A binder for this site has to cover exposed hydrophobic side chains while also accommodating the charged and polar groups that border them. The site belongs to a DUF2949 domain-containing protein from Cyanobacteriota, and the binder is a 69-residue minibinder that meets it with two helices. Every structure and binding outcome described here is computed, not measured.

Target sequence: MDTSPPQEDLISFLRYELAVPVDSINLGLRQSRHAPNLLPIVLWQYGLVSTQQLDQIFKWQEQQSQVRDSAPSWLRLG

Starting binder: NMIKKILIAIYLAQAQGLTKKLKAVMKEHRKVKAAGKLSKKKQAEFEAKFQKIFNAHQKTFNKIPEAEN

This is the structural model for those sequences.
């Protein structure tokens, strides 16, 4: 409800958009605990997501970052 | 111990660099596909690049210490 970490948004994307089983996601979280931003890579390394699905994850992440990067408010308020 | 923390940091930096390269190749792949220029030969070239990056990640990933304690 509040400012969820981007990790939780990623987990929702994996579960609901890509239909990745929760057990697969939990394995990836365990194996990526040192670097949570590596979760998609870890899933890919274990064969839990395909290269095509990994591309979809990166594309989704870029879209979120792109919305944030288009004319950032601190720069315009300046 | 300090040496272990340094090795983890080196691994994470290497993995970040490989991921950045992977994202760049995937973006190029999308671009070629969208332009209608993705021949069977070109697709095989991209698949070889993906495999190479996959193997590099695998080598780096296997070097991470299991747990913090």
């Amino acid at each position: 409800m509040d400012t969820s970490p981007p990790q939780e948004d990623l987990i929702s994307f994996l579960r609901y958009e890509l239909a990745v089983p929760v057990d697969s996601i939990n394995l990836g979280l365990r194996q990526s605990r040192h670097a949570p931003n590596l979760l998609p890579i870890v899933l890919w390394q274990y064969g839990l997501v395909s290269t095509q699905q990994l591309d979809q994850i990166f594309k989704w992440q870029e879209q979120q970052s792109q919305v944030r990067d288009s004319a950032p408010s601190w720069l315009r308020l300046g | 111990n300090m040496i272990k923390k340094i090795l983890i940091a080196i691994y994470l930096a290497q993995a970040q660099g490989l991921t950045k390269k992977l994202k760049a190749v995937m973006k190029e792949h999308r671009k070629v596909k969208a332009a209608g220029k993705l021949s069977k030969k070109k697709q095989a070239e991209f698949e070889a690049k993906f495999q190479k990056i996959f193997n590099a990640h695998q080598k780096t990933f296997n070097k991470i210490p299991e747990a913090e304690n």

In the starting model, the binder's first helix lies across target I41, W44, L54 and F58 and reaches the acidic D55 and E62. Its second helix runs past target T51, Q45 and V42 to the loop residue H34. Each mutant is compared with the parent sequence, meaning the best design so far, and mutations are always in the binder.

Consider R30→E/E66→P/A67→G. Relative to the parent sequence, predicted affinity is sharply lowered, and no reliable complex emerges. Binder R30 forms salt bridges with target D55 and E62, so glutamate would put a negative charge beside two others. Binder E66 and A67 make little contact, but proline and glycine could destabilize their helix. This mutant cannot separate the two effects.

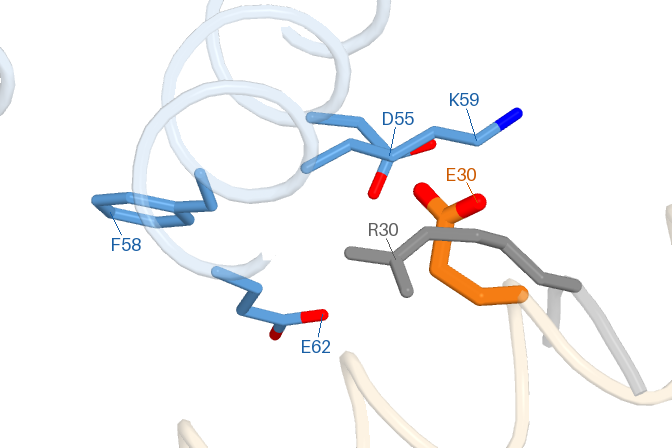
R30→E overlaid on the parent pose near target D55, F58, K59 and E62, with the old side chain gray, the new one orange and target residues blue. These views use one predicted model apiece and draw its polar contacts as dashes; the discussion ignores those that don't recur across predictions.

Y11→E in the binder is likely on par with the parent sequence in predicted binding. Neither side chain keeps a steady contact with the target, which probably explains why this first-helix position accepts such different chemistry. The parent keeps Y11.

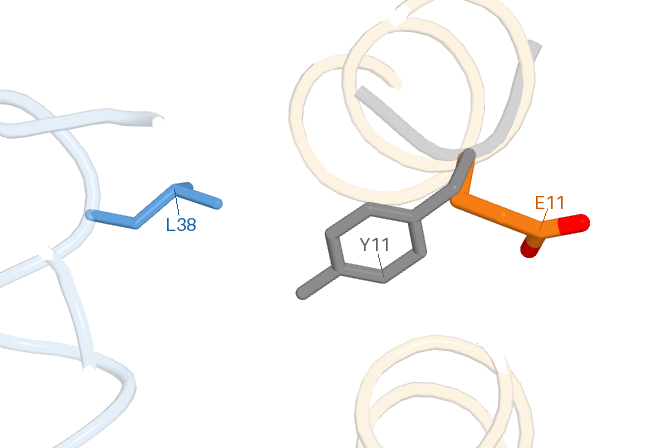
Y11→E, shown with target L38.

When R30→Q is applied, modelled binding weakens greatly, and the binder has no well-defined placement. Glutamine can form hydrogen bonds, but it is shorter than arginine and has no charge to offer target D55 and E62. Losing the arginine is evidently enough to upset the model, even without adding repulsion.

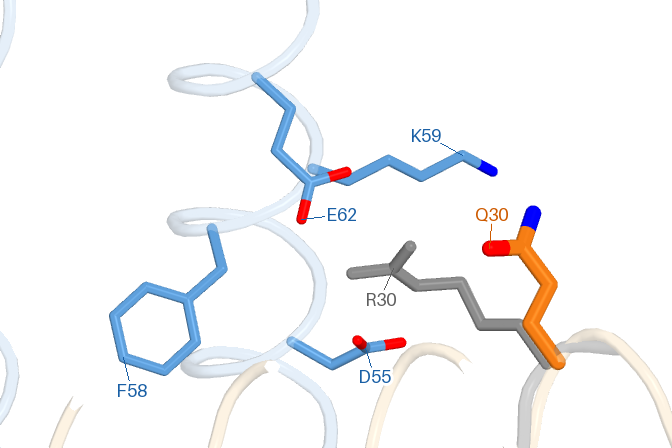
R30→Q overlaid on the parent pose beside target D55, F58, K59 and E62.

With F50→Y, the binder is predicted to grip the target better, and this mutant becomes the parent sequence. Both rings rest against target T51 from the second helix. The added hydroxyl may suit a partly exposed position beside a polar residue, but no new hydrogen bond appears, so the contacts leave the gain unexplained. Binder R30 stops packing against target D55 while keeping its salt bridges.

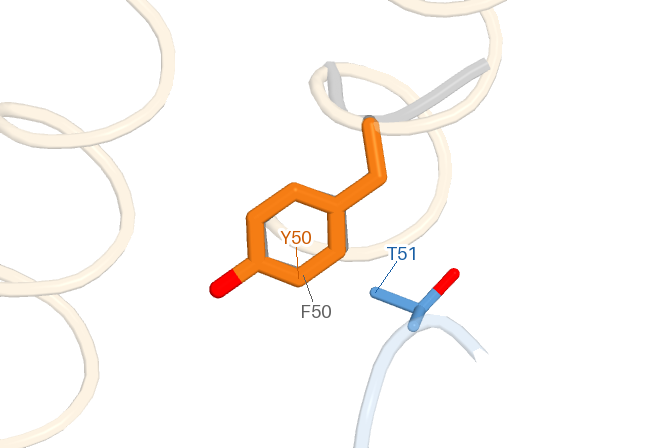
F50→Y next to target T51.

Consider Q58→S, which lowers the computed affinity. The backbone hydrogen bond between this second-helix position and target Q45 survives. Elsewhere, binder F61 loses contact with target L38, I41 and Q45, while binder A15 picks up target L38. The longer glutamine may help seat the helix, a reminder that a mutation can keep its own contact and still disturb others.

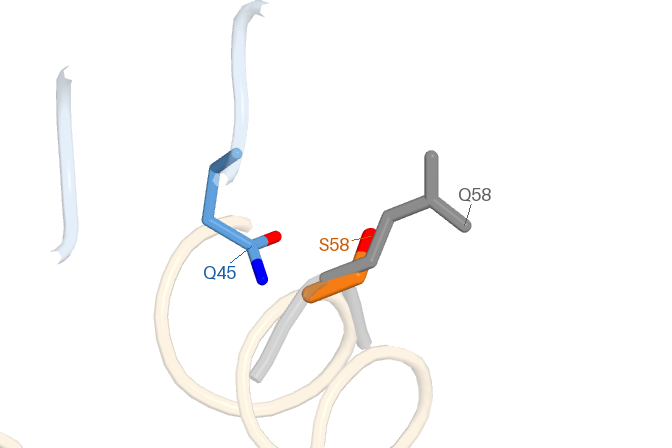
Q58→S next to target Q45.

R30→K is predicted to give a far poorer binder than the parent sequence, with no dependable docking arrangement. Lysine preserves the positive charge, so charge alone seems insufficient. Arginine reaches farther, and its broad guanidinium group can donate hydrogen bonds in several directions. That geometry may be what suits target D55 and E62, and glutamate, glutamine and lysine all lack it.

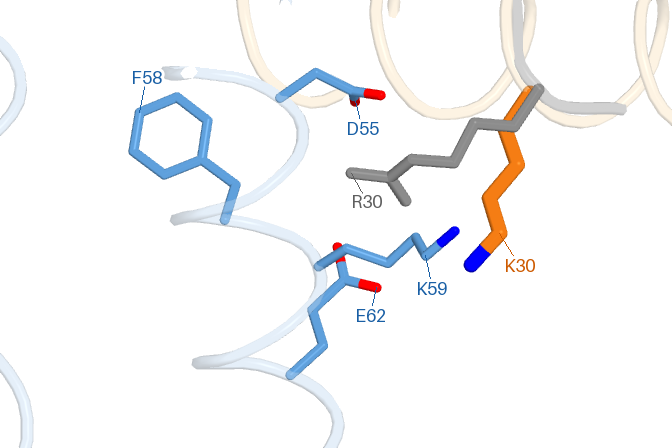
R30→K overlaid on the parent pose, with target D55, F58, K59 and E62.

When T19→V/L22→F/K27→R is applied, binding is expected to weaken greatly. In the parent's first helix, T19 touches target I41, L22 sits against target W44 and F58, and K27 pairs with target E62. The mutant cannot be placed with confidence, so its contacts are unknown. Crowding by the larger ring at position 22 is plausible, but this mutant does not single out a cause.

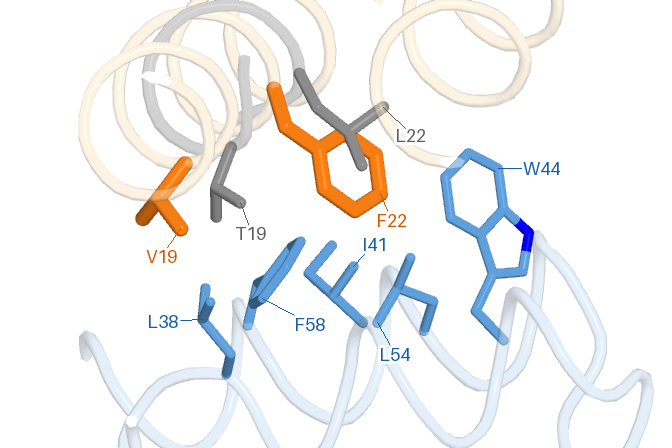
L22→F and T19→V overlaid on the parent pose among target L38, I41, W44, L54 and F58.

With L12→V/K27→R/K31→R, the modelled grip on the target improves, and all three mutations pass into the parent sequence. The smaller V12 keeps target A35 but gives up target H34, R27 retains the salt bridge to target E62, and binder position 31 still has no steady partner. Binder Q16 also gains a hydrogen bond to target N37. A small resettling of the first helix could be responsible, though the credit cannot be divided among the mutations.

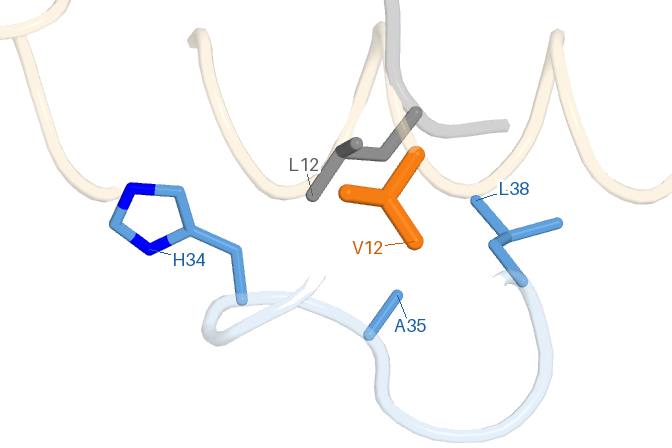
L12→V near target H34, A35 and L38.

Consider L22→F alone. Predicted affinity is lowered, although the complex still forms in the model. Phenylalanine keeps leucine's contacts with target W44 and F58 and adds target I41 and L54. Touching more residues need not mean fitting better, and the rigid ring may be too bulky for this hydrophobic patch. The loss is milder than in the earlier triple mutant containing it, so the ring may explain only part of that result.

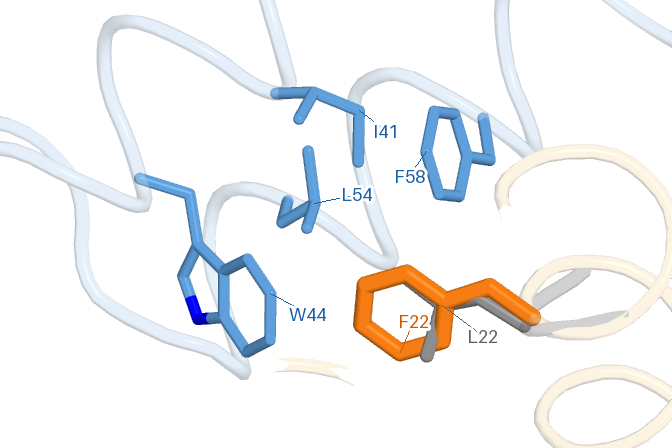
L22→F among target I41, W44, L54 and F58.

I8→V/M26→R/Y50→K yields a much poorer binder in the prediction, with no trustworthy pose. In the parent, I8 touches target H34, M26 lies against target L54, D55 and F58, and Y50 covers target T51. Arginine at 26 would bring charge into a largely nonpolar contact, despite the nearby aspartate, while the other mutations shorten one side chain and remove a ring. Any of these could contribute.

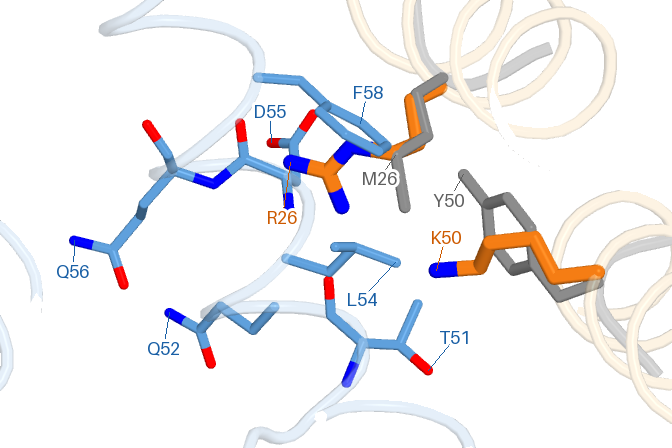
M26→R and Y50→K overlaid on the parent pose near target T51, L54, D55 and F58.

When K23→D is applied, computed binding weakens severely and the binder's placement becomes uncertain. Binder K23 leans on target F58, illustrating that lysine's long hydrocarbon stem can serve as a packing surface. Aspartate is probably too short to do the same, and its carboxylate may also be repelled by target E62.

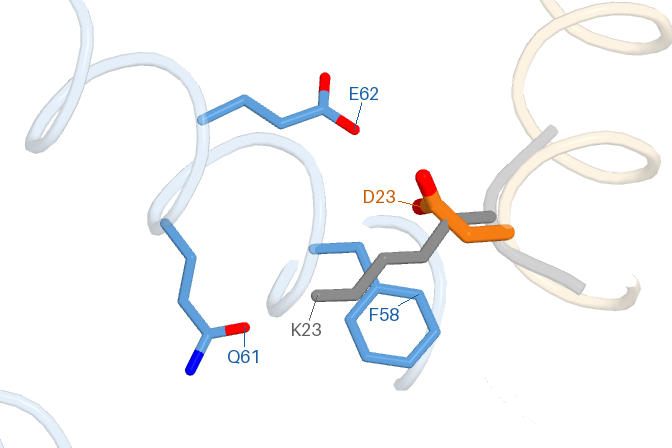
K23→D overlaid on the parent pose beside target F58, Q61 and E62.

With P65→E, the binder is expected to hold the target better, and the mutation is carried forward. Position 65 is peripheral either way: proline grazes target H34, and glutamate only brushes target Q31 and R33. The clearer change is at binder E68, which gains a salt bridge to target R33 and a hydrogen bond to target H34. Removing proline may let the end of the second helix adopt a shape that presents E68 to this loop.

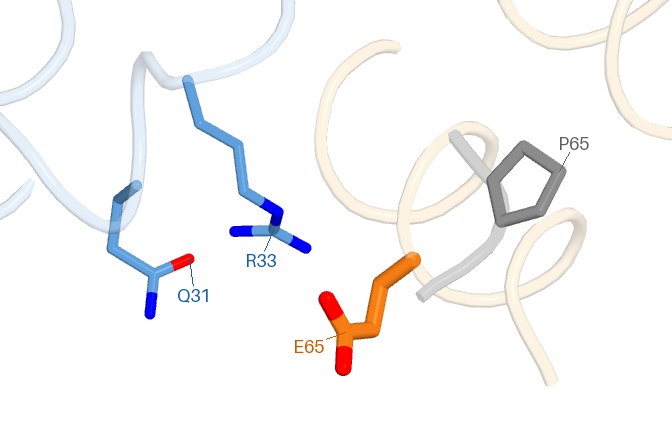
P65→E near target Q31 and R33.

Consider L22→E. Predicted affinity falls steeply, leaving no convincing complex. Glutamate would put a carboxylate where leucine meets the rings of target W44 and F58, and stripping water from an unpaired charge is costly. Together with the phenylalanine result, this suggests that position 22 needs both nonpolar character and moderate size.

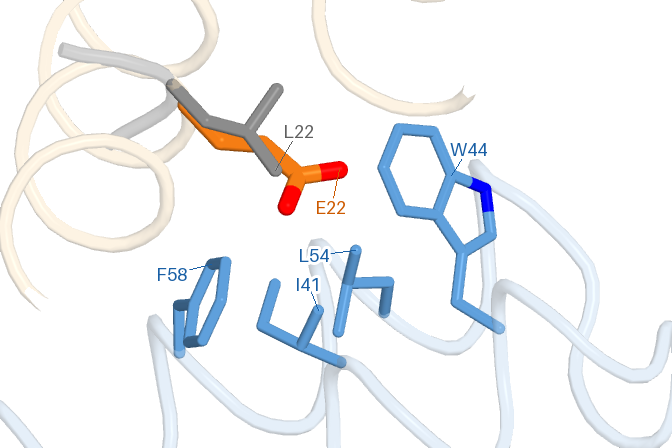
L22→E overlaid on the parent pose among target I41, W44, L54 and F58.

T19→M leaves the binder about level with the parent sequence in modelled affinity, and is not kept. Methionine retains threonine's contacts with target I41 and F58 and extends to target N37 and L38. Elsewhere, binder H57 gains a hydrogen bond to target Q45 as binder F54 loses one, and binder F61 trades target L38 and I41 for Q31. The gains and losses may simply cancel.

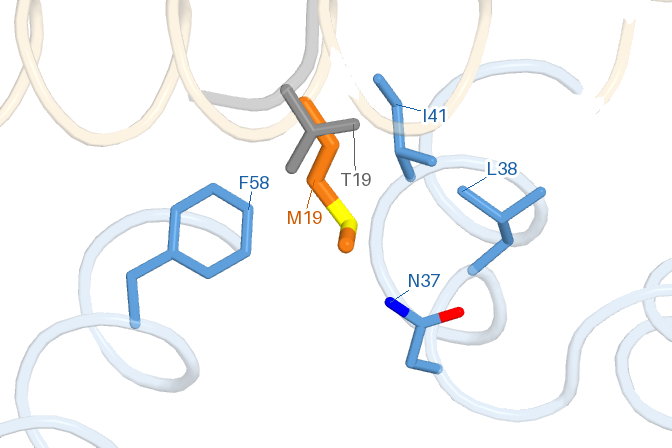
T19→M with target N37, L38, I41 and F58.

When E65→Y is applied, predicted binding persists essentially unchanged, so the parent keeps E65. Tyrosine skims target Q31 and Y46, much as glutamate skims target Q31 and R33. Because an uncharged ring serves about as well, the earlier gain here probably owes more to losing proline than to adding a negative charge.

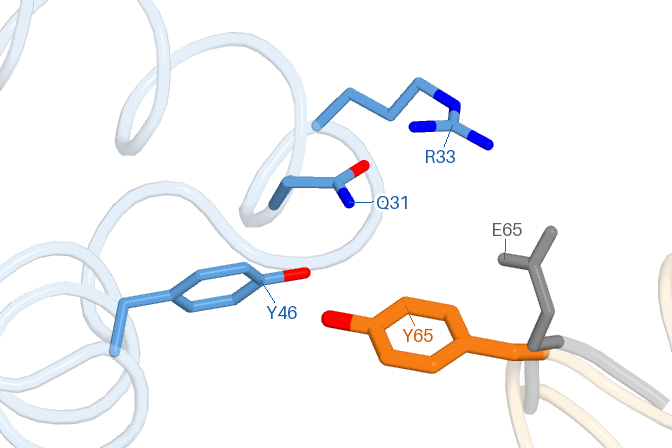
E65→Y near target Q31, R33 and Y46.

With T19→V/H57→M/T60→I, the computed grip is about the same, and the parent sequence stands. Binder V19 touches target I41 and F58 as threonine does, M57 adds target Q45 to histidine's contact with target I41, and position 60 remains without a steady contact. Binder A15 and F61 lose target L38, and R30 loses its salt bridge to target E62, without an evident net cost. Valine at 19 is therefore tolerated, at least in this combination.

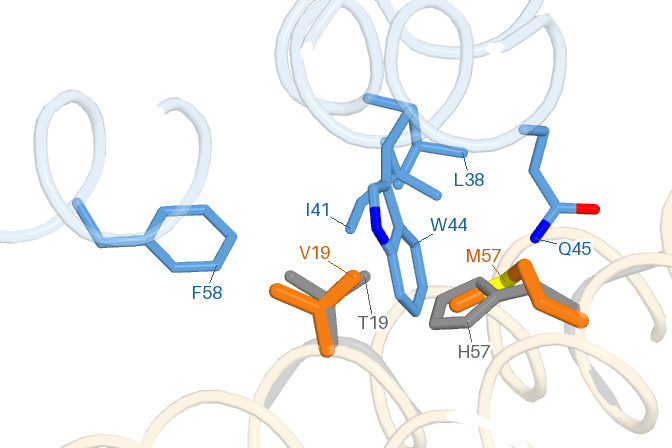
T19→V and H57→M with target L38, I41, W44, Q45 and F58.

Consider H57→M by itself. Predicted affinity is neither raised nor lowered, and the mutation is not carried forward. Methionine again reaches target Q45 as well as I41, with no apparent benefit. Its neutrality alone suggests that it is not masking a large effect from the other two mutations in the preceding mutant.

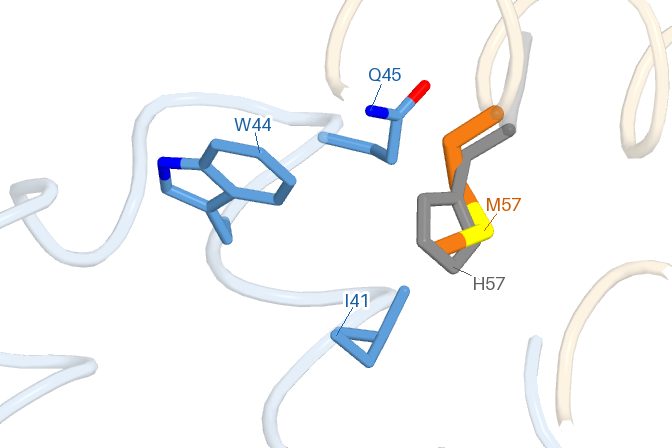
H57→M beside target I41, W44 and Q45.

The best design of the series carries L12→V/K27→R/K31→R/F50→Y/P65→E. It is predicted to bind far better than the starting binder, and its interface is modelled with confidence.

Final binder: NMIKKILIAIYVAQAQGLTKKLKAVMREHRRVKAAGKLSKKKQAEFEAKYQKIFNAHQKTFNKIEEAEN

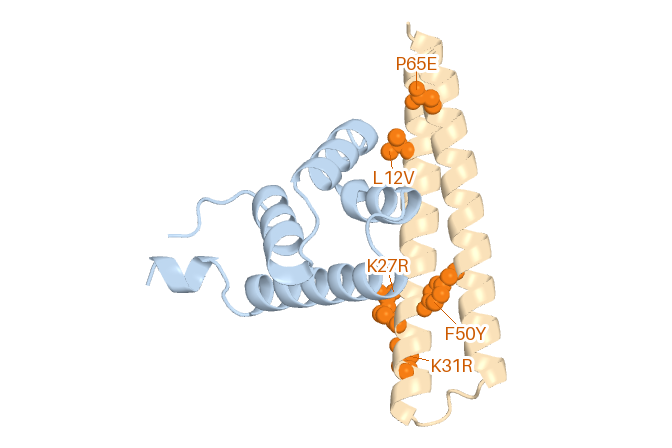
The whole final complex, with the target pale blue, the binder pale orange and side chains that differ from the start as orange spheres.

The predictions favor a first helix that covers target W44, L54 and F58 with well-fitted nonpolar surface, supplied by leucine at binder position 22, the long stem of lysine at 23 and methionine at 26. Beside this patch they favor arginine specifically at 30, facing target D55 and E62, with a basic residue at 27 also pairing with E62. Binder Q16 adds a hydrogen bond to target N37.

On the second helix, the models prefer tyrosine at 50 against target T51 and glutamine at 58 beside target Q45. Binder F54 and F61 provide aromatic packing, though neither is tested by mutation. A residue other than proline at 65 appears to help binder E68 engage target R33 and H34, while binder positions 11, 19 and 57 tolerate the substitutions tried. The predictions argue against replacing R30, even with lysine, against an acidic residue at 22 or 23, against a bulky ring at 22, and against shortening Q58 to serine.